The target is a DUF3617 family protein from Kerstersia.

Target sequence: MKLSQFAVAASLAVLSSQGQAAQYPFADLQAFQGLENGLWHWTMTTQPRQPVIPDQDQRRCVDIARSLERAMQEIQKNAPQCAIQVQSDTAERAELSSQCPAMQIMPGIAVPAMQISYLVQRLGKNEIQVVATAPNFLTGSGNLSFRHQAQRLGACPQQ

Starting minibinder: DDDDEDRDRRIRELGAAFLFVLLMNYLMYDAIFDDGDGRDRLLEFVERLVRVYFPDLDDDEYRELADFFRRFVRR

Backbone model:
């Protein structure tokens, strides 16, 4: 009993460690390297515009390394069924996809299998754009894209 | 007949898929910001959309569906 539990636990621990490094590699993308901590301005819009999804315009202090690490942890925790694959990774551009299997939520309510595509573009030393694209389930055809644009404004206020 | 049931199922599937996409987009948003107010606003928005897409759910079914979506954004 304890020997077999040891073997199972060791196998799961090894898989978890390796999966962590390969599963959600946001922190390792070349396009995110060299971004500086500070006060960042972030906007989000949709294409096509969707009145039910209001535009976002926020300014927040960001610790880049911590934010990227948190992103990995939150995605693994909240959407473990979705696998992220890196299609390309350069200093100026990254392409990723999230492959989500079909999911039965309740009797009579299911989420179909889908792919969410991510295009990351480094637009400057401290400027990045991320476009997330999924099928447009509001209209039943075509795509809906969420365009995030972030730019460093300067140092955070003291404290 | 079965056509009405198929249409209703399709509408529910589209609604659920849209809410899932919105929540996946929120995970990317939250990755850059630790914004508790933003998370609460998103959850309130999702709960309103659940009423729009699933108007015939009783209170227990509604709570079960809303709890499912809430788990995607819990810390």
């Amino acid at each position: 009993m304890k020997l077999s539990q040891f073997a199972v636990a060791a196998s799961l621990a090894v898989l978890s460690s390796q999966g962590q490094a390969a599963q959600y590699p946001f922190a390792d993308l070349q396009a995110f390297q060299g971004l500086e901590n500070g006060l960042w301005h972030w906007t989000m819009t949709t294409q096509p515009r969707q009145p039910v999804i209001p535009d976002q315009d926020q300014r927040r202090c960001v610790d880049i390394a911590r934010s990227l690490e948190r992103a990995m942890q939150e995605i693994q925790k909240n959407a473990p069924q979705c696998a992220i694959q890196v299609q390309s990774d350069t200093a100026e551009r990254a392409e990723l996809s999230s492959q989500c299997p079909a999911m039965q939520i309740m009797p009579g309510i299911a989420v179909p299998a889908m792919q969410i595509s991510y295009l990351v573009q480094r637009l400057g030393k401290n400027e990045i754009q991320v476009v997330a694209t999924a099928p447009n389930f509001l209209t039943g055809s075509g795509n809906l894209s969420f365009r995030h644009q972030a730019q460093r404004l300067g140092a955070c206020p003291q404290q | 007949d079965d056509d009405d049931e198929d249409r209703d199922r399709r509408i529910r599937e589209l609604g659920a898929a849209f809410l899932f996409v919105l929540l996946m987009n929120y995970l990317m948003y939250d990755a850059i910001f630790d914004d508790g107010d933003g998370r609460d606003r998103l959850l309130e928005f999702v709960e309103r959309l659940v009423r729009v897409y699933f108007p015939d759910l009783d209170d227990d079914e509604y709570r079960e569906l809303a709890d499912f979506f809430r788990r995607f954004v819990r810390r």

All structures and binding outcomes here are computed predictions, and none has been measured in the lab.

## Variant 1

Is R12E+L65S predicted to bind better or worse than its parent, the best design so far?

Result: Worse, so the starting design remains the parent. In that design, L65 on binder helix 3 packs against target I105, M106 and I109, while R12 on helix 1 only grazes target G108. The variant cannot be placed reliably on the target. A small, polar serine probably suits that hydrophobic patch poorly, though the charge reversal may also contribute.

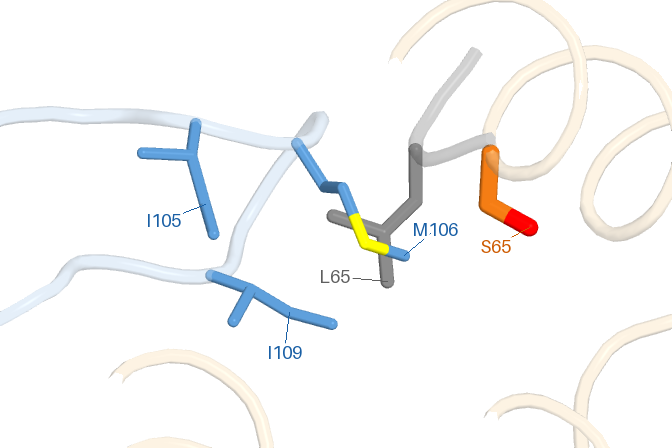
L65S beside target I105, M106 and I109, with the old side chain gray, the new one orange and target residues blue. Only one of the repeated predictions is pictured each time, with dashes for its possible hydrogen bonds; the description keeps to bonds found in a majority of the models.

## Variant 2

True or false: F54W+E64A is expected to outperform the parent.

Result: False; they tie, and the parent stays. In a binder loop, W54 rests on target I109 just as the phenylalanine does. On helix 3, alanine keeps only a faint touch of the glutamate's contact with target M106, suggesting that this contact is dispensable.

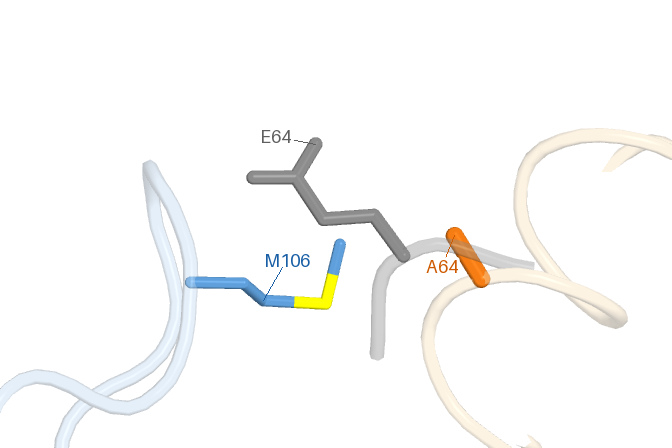
E64A beside target M106.

## Variant 3

Does the predicted binding of F33H+F68L come out tighter or looser than the parent's?

Result: Looser, and both mutations are dropped. The parent's F33, ending helix 1, lies against target W42, R60 and V62, and its F68 on helix 3 covers target M103 and I105. No dependable pose emerges for the variant. Histidine is more polar and leucine smaller than phenylalanine, so either could weaken the packing.

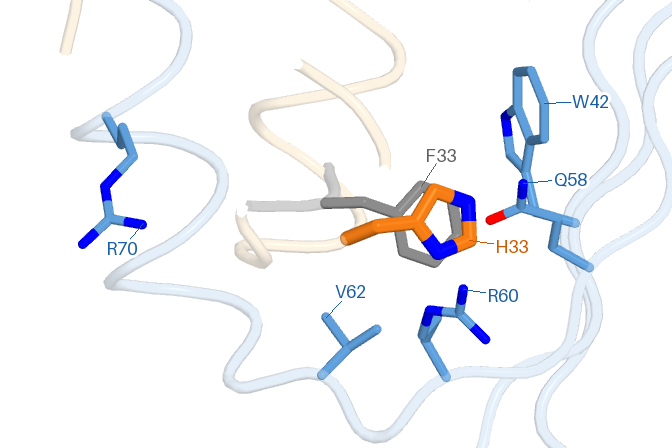
F33H with target W42, Q58, R60, V62 and R70.

## Variant 4

Is E13R+N25Q predicted to be the better binder?

Result: Yes, and it becomes the parent. On helix 1, E13 only brushes target A110 and P112, whereas R13 packs against the proline, plausibly using its long aliphatic stem. Q25 preserves the asparagine's hydrogen bond to target H148 and its packing on F146. Binder R75 also loses a like-charge encounter with target R70. Any of these may contribute.

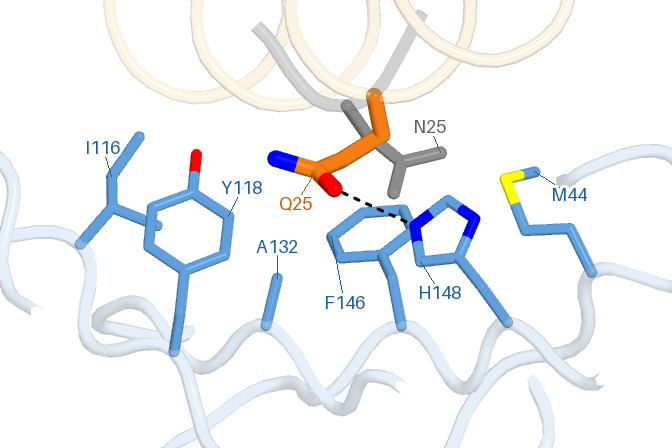
N25Q among target residues including Y118, F146 and H148.

## Variant 5

How does Q25M+F68L fare against the parent in the prediction?

Result: It fares worse and is set aside. M25 packs against target I116, A132 and F146, but cannot replace the glutamine's hydrogen bond to H148. L68 keeps target I105 and loses M103. Position 25 may need a polar tip, although F68L, present in another losing variant, could explain the decline too.

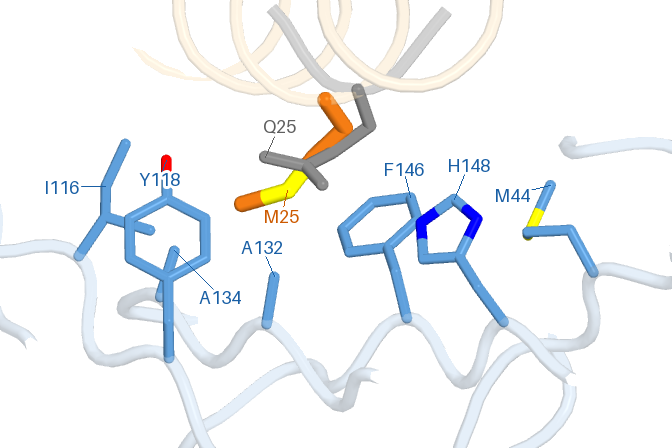
Q25M among target residues including I116, A132, F146 and H148.

## Variant 6

Would Y26Q+F33Y+L65A be expected to bind better or worse than the parent?

Result: Worse, so the parent stands. The parent's Y26 on helix 1 packs against target M44 and Q56 and hydrogen-bonds to the P54 backbone. Its F33 contacts target W42, Q58 and R60, and its L65 covers target I105, M106 and I109. The variant's position on the target is uncertain. Shrinking L65 again accompanies a loss, but the other mutations prevent a firm attribution.

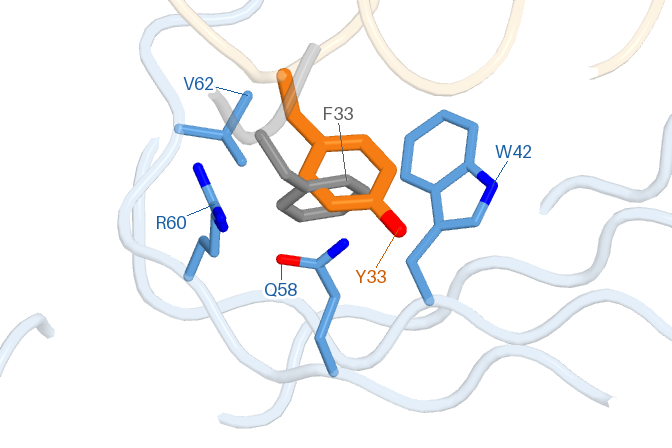
F33Y with target W42, Q58, R60 and V62.

## Variant 7

True or false: L14A+D30L is predicted to outperform the parent.

Result: True, and both helix 1 mutations carry forward. A14 still packs against target F137, and position 30 has no consistent target contact before or after. Elsewhere, binder Q25 gains a hydrogen bond to target Y118, and binder R39 a salt bridge to target E74. The benefit may therefore be indirect, perhaps because leucine favors a helix more than aspartate does.

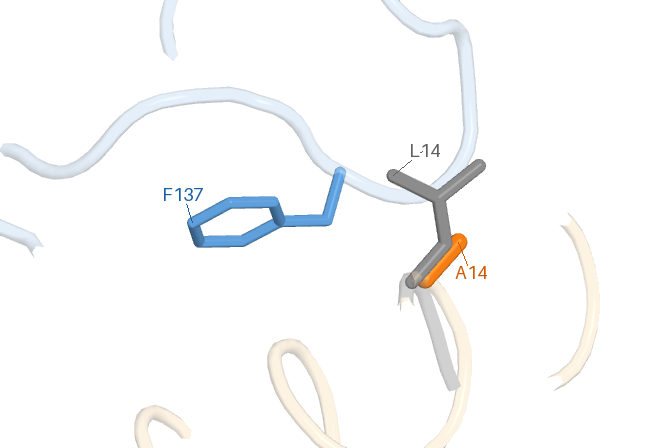
L14A beside target F137.

## Variant 8

Is F45M+E64M+F72M modelled as binding more tightly or more loosely than the parent?

Result: More tightly, making it the new parent. M64 keeps the contact with target M106, where a nonpolar chain seems a natural partner. Yet M45 on helix 2 and M72 on helix 3 only skim target P54 and N78, respectively, where the phenylalanines pack. Binder F18 gains target Q50 and binder M24 gains target I116, but the contacts offer no clear explanation.

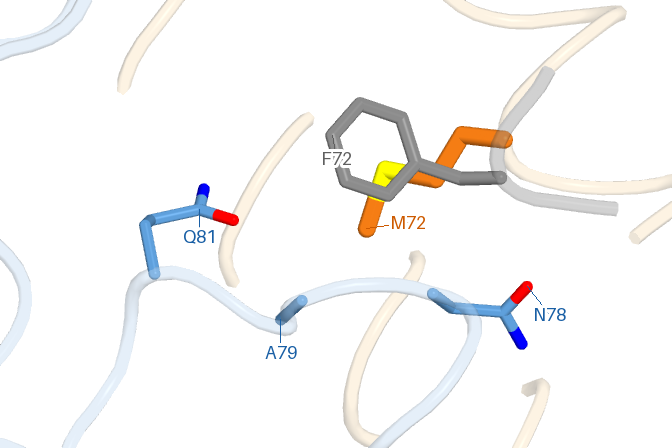
F72M near target N78, A79 and Q81.

## Variant 9

Does the prediction make Y26R+E61D the better binder?

Result: No, it is comparable, and the parent stays. R26 retains the tyrosine's packing on target M44 but gives up its packing and hydrogen bond with Q56. On helix 3, the shorter D61 still reaches target M106. The bond to target Q56 appears not to be essential.

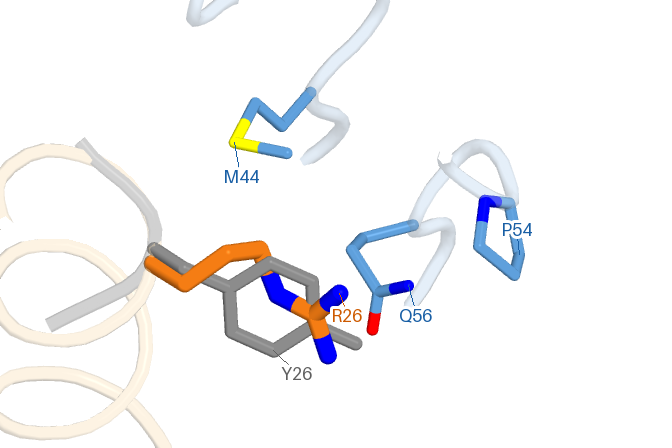
Y26R near target M44, P54 and Q56.

## Variant 10

How does L49I+L57F compare with the parent in predicted binding?

Result: It does worse and is discarded. I49 on helix 2 keeps the leucine's contact with target V52. In the following loop, F57 packs against target I109, which L57 only grazes. However, binder L65 loses target I105 and I109, and binder R13 loses target P112. The new ring may gain its contact by displacing more useful ones.

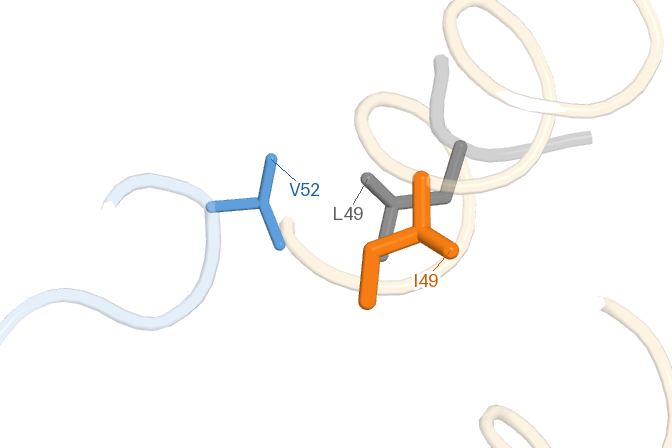
L49I beside target V52.

## Variant 11

Should we expect F18Y+L22M to bind better or worse than the parent?

Result: Better, and it takes over as parent. On helix 1, Y18 keeps the phenylalanine's packing against target Q50, L138 and L144, trades I53 for V52, and adds a hydrogen bond to Q50. Nearby, M22 retains the leucine's contacts with target I53 and F146 and also reaches Q50. Together they seem to suit a hydrophobic patch with a polar rim, though their shares cannot be separated.

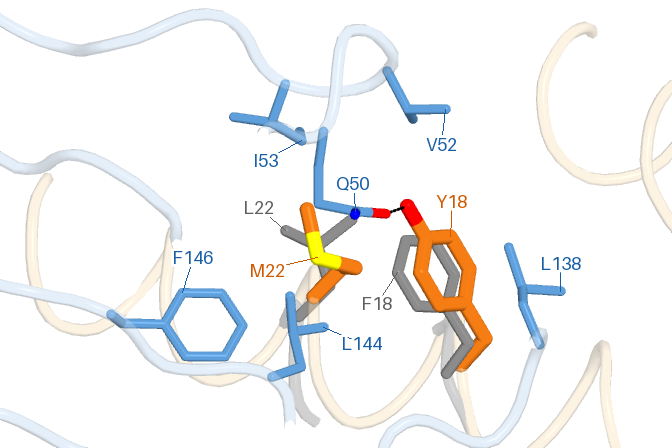
F18Y and L22M with target Q50, V52, I53, L138, L144 and F146.

## Variant 12

True or false: Y29A+F33E beats the parent in the prediction.

Result: False; it underperforms and is dropped. Y29 on helix 1 hydrogen-bonds to the target backbone at W42 and Q58 and packs against both, along with M44, Q56 and H148. Alanine keeps only target M44 and Q56. E33 hydrogen-bonds to target Q58 but loses the ring's contacts with W42, R60 and V62. The new bond apparently cannot repay so much lost aromatic packing.

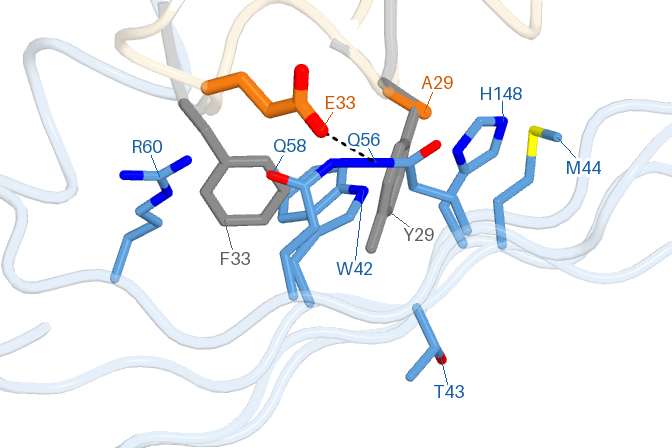
Y29A and F33E among target residues including W42, M44, Q56, Q58, R60 and H148.

## Variant 13

Is A31G+I32G+F33E expected to hold the target more tightly or more loosely than the parent does?

Result: Far more loosely, so the parent remains. At the end of helix 1, A31 packs against target R70 and E74, I32 against target W42 and S67, and F33 against target W42 and nearby residues. The variant adopts a different pose, with that packing largely gone and E33 lacking a stable partner. Consecutive glycines remove side chains and probably loosen the helix as well.

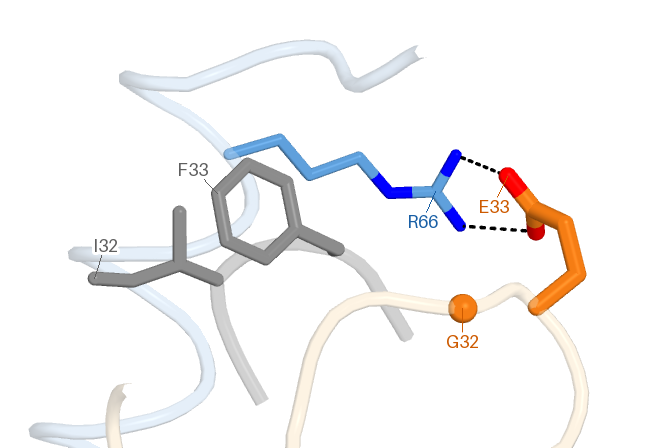
F33E and I32G near target R66, with the old binder overlaid on the new pose.

## Variant 14

Is F20L+V21A+L57I the stronger binder by prediction?

Result: No, it is far weaker and is rejected. Midway along helix 1, F20 packs against target M103 and V111, and V21 against target M114 and F146. In a shifted pose, L20 trades M103 for M114, while A21 only grazes target I116. I57 loses the leucine's faint contact with target I109. The smaller helix residues probably underfill this hydrophobic surface.

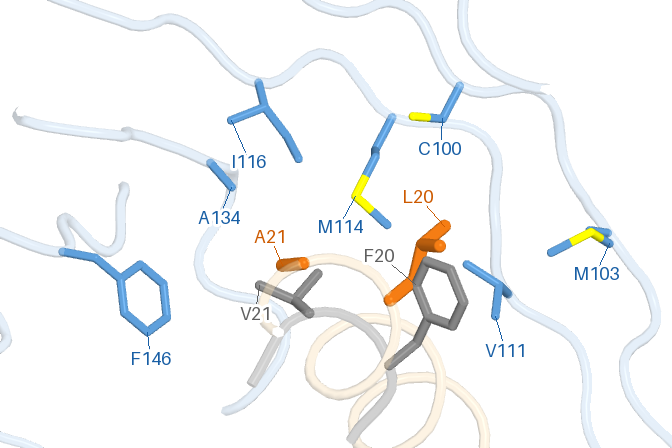
F20L and V21A among target residues including M103, V111, M114, I116 and F146.

## Variant 15

How is M28L+A31G predicted to fare against the parent?

Result: It fares worse, leaving the parent in place. On helix 1, L28 contacts target A71 instead of the methionine's partner, I75. G31 keeps the backbone hydrogen bond to target R70 but loses the alanine's packing against R70 and E74. Methionine's reach, alanine's methyl group or both may help seat the binder against this target helix.

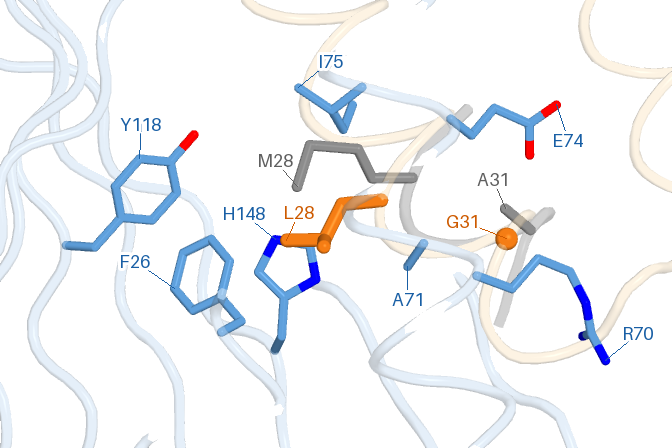
M28L and A31G near target residues including R70, A71, E74 and I75.

## Variant 16

Would A17G+M24Q bind better or worse than the parent, as modelled?

Result: Neither; it is about the same and is not kept. On helix 1, the packing of A17 against target P112 and F137 fades to light touches with glycine. Q24 gives up the methionine's packing on target E74 and I75 and merely brushes N78, A79, I116 and Y118. New contacts, including binder A14 with target F137 and binder F20 with target M114, may compensate.

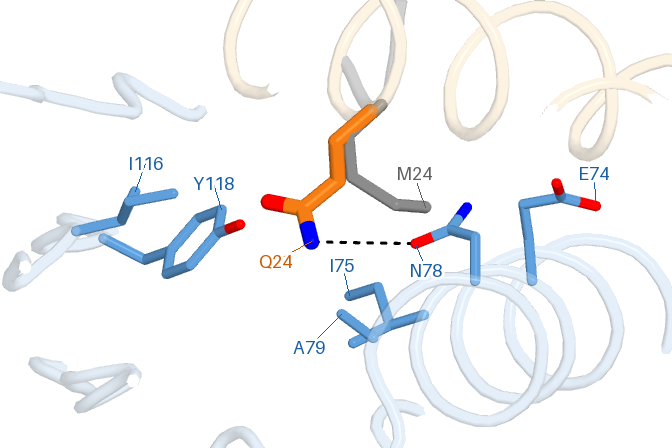
M24Q among target E74, I75, N78, A79, I116 and Y118.

## Variant 17

True or false: I32T+D34L should outperform the parent in predicted binding.

Result: False; it falls far short and is dropped. T32 still meets target W42 and keeps a backbone hydrogen bond to S67, but loses the isoleucine's packing on S67 and backbone bond to R70. In the adjoining loop, L34 packs against target R70 as the aspartate does. The pose shifts. A smaller, more polar residue 32, or removing a negative charge beside the target's arginine, could be responsible.

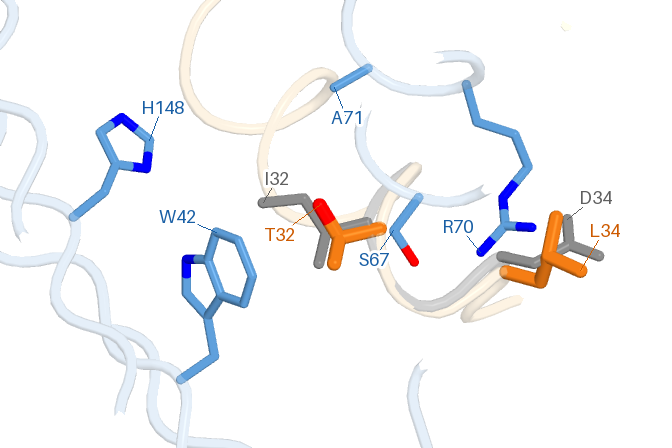
I32T and D34L near target residues including W42, S67 and R70.

## Variant 18

Is R12H+Y26I predicted to bind more tightly or more loosely than the parent?

Result: Neither; it binds about as well, and the parent stays. H12 packs against target I109 as the arginine does. I26 keeps the tyrosine's contact with target I53 and loses Q56. As with Y26R, this suggests that position 26 does not need an aromatic ring.

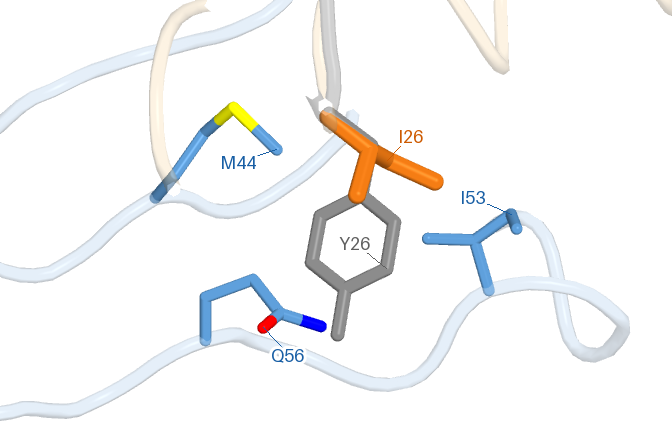
Y26I near target M44, I53 and Q56.

## What the target wants

The best design is variant 11, predicted to bind far better than the start, with a confidently modelled interface. It carries E13R+L14A+F18Y+L22M+N25Q+D30L+F45M+E64M+F72M.

Final sequence: DDDDEDRDRRIRRAGAAYLFVMLMQYLMYLAIFDDGDGRDRLLEMVERLVRVYFPDLDDDEYRMLADFFRRMVRR

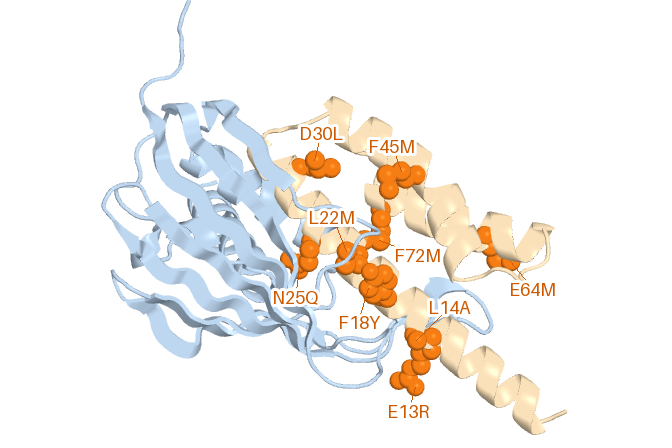
The final complex, with the target pale blue, the binder pale orange and side chains that differ from the start as orange spheres.

Because mutations come in groups, preferences at single positions remain inferences. The predictions favor a binder whose first helix carries most of the interface through hydrophobic packing. Binder F20 and V21 cover target M103, V111, M114 and F146, M22 meets target I53, and M28 reaches target I75. At the end of the helix, they favor alanine at 31, with a bulky nonpolar residue at 32 and phenylalanine at 33 against target W42. On helix 3, they favor keeping L65 and F68 against the target's M103, I105 and M106 patch.

Polar groups appear most useful where they add a hydrogen bond while preserving packing: binder Y18 with target Q50, binder Q25 with target Y118, and binder Y29 with the target backbone at W42 and Q58. Acidic binder residues D34 and D35 sit by target R70 and R60, respectively, and binder R39 pairs with target E74.

Binder positions 17, 24, 26, 54, 61 and 64 tolerate the substitutions tried. The predictions argue against shrinking the main hydrophobic residues or making them polar, placing glycine at the end of helix 1, and gaining a local contact at the expense of the packing around it.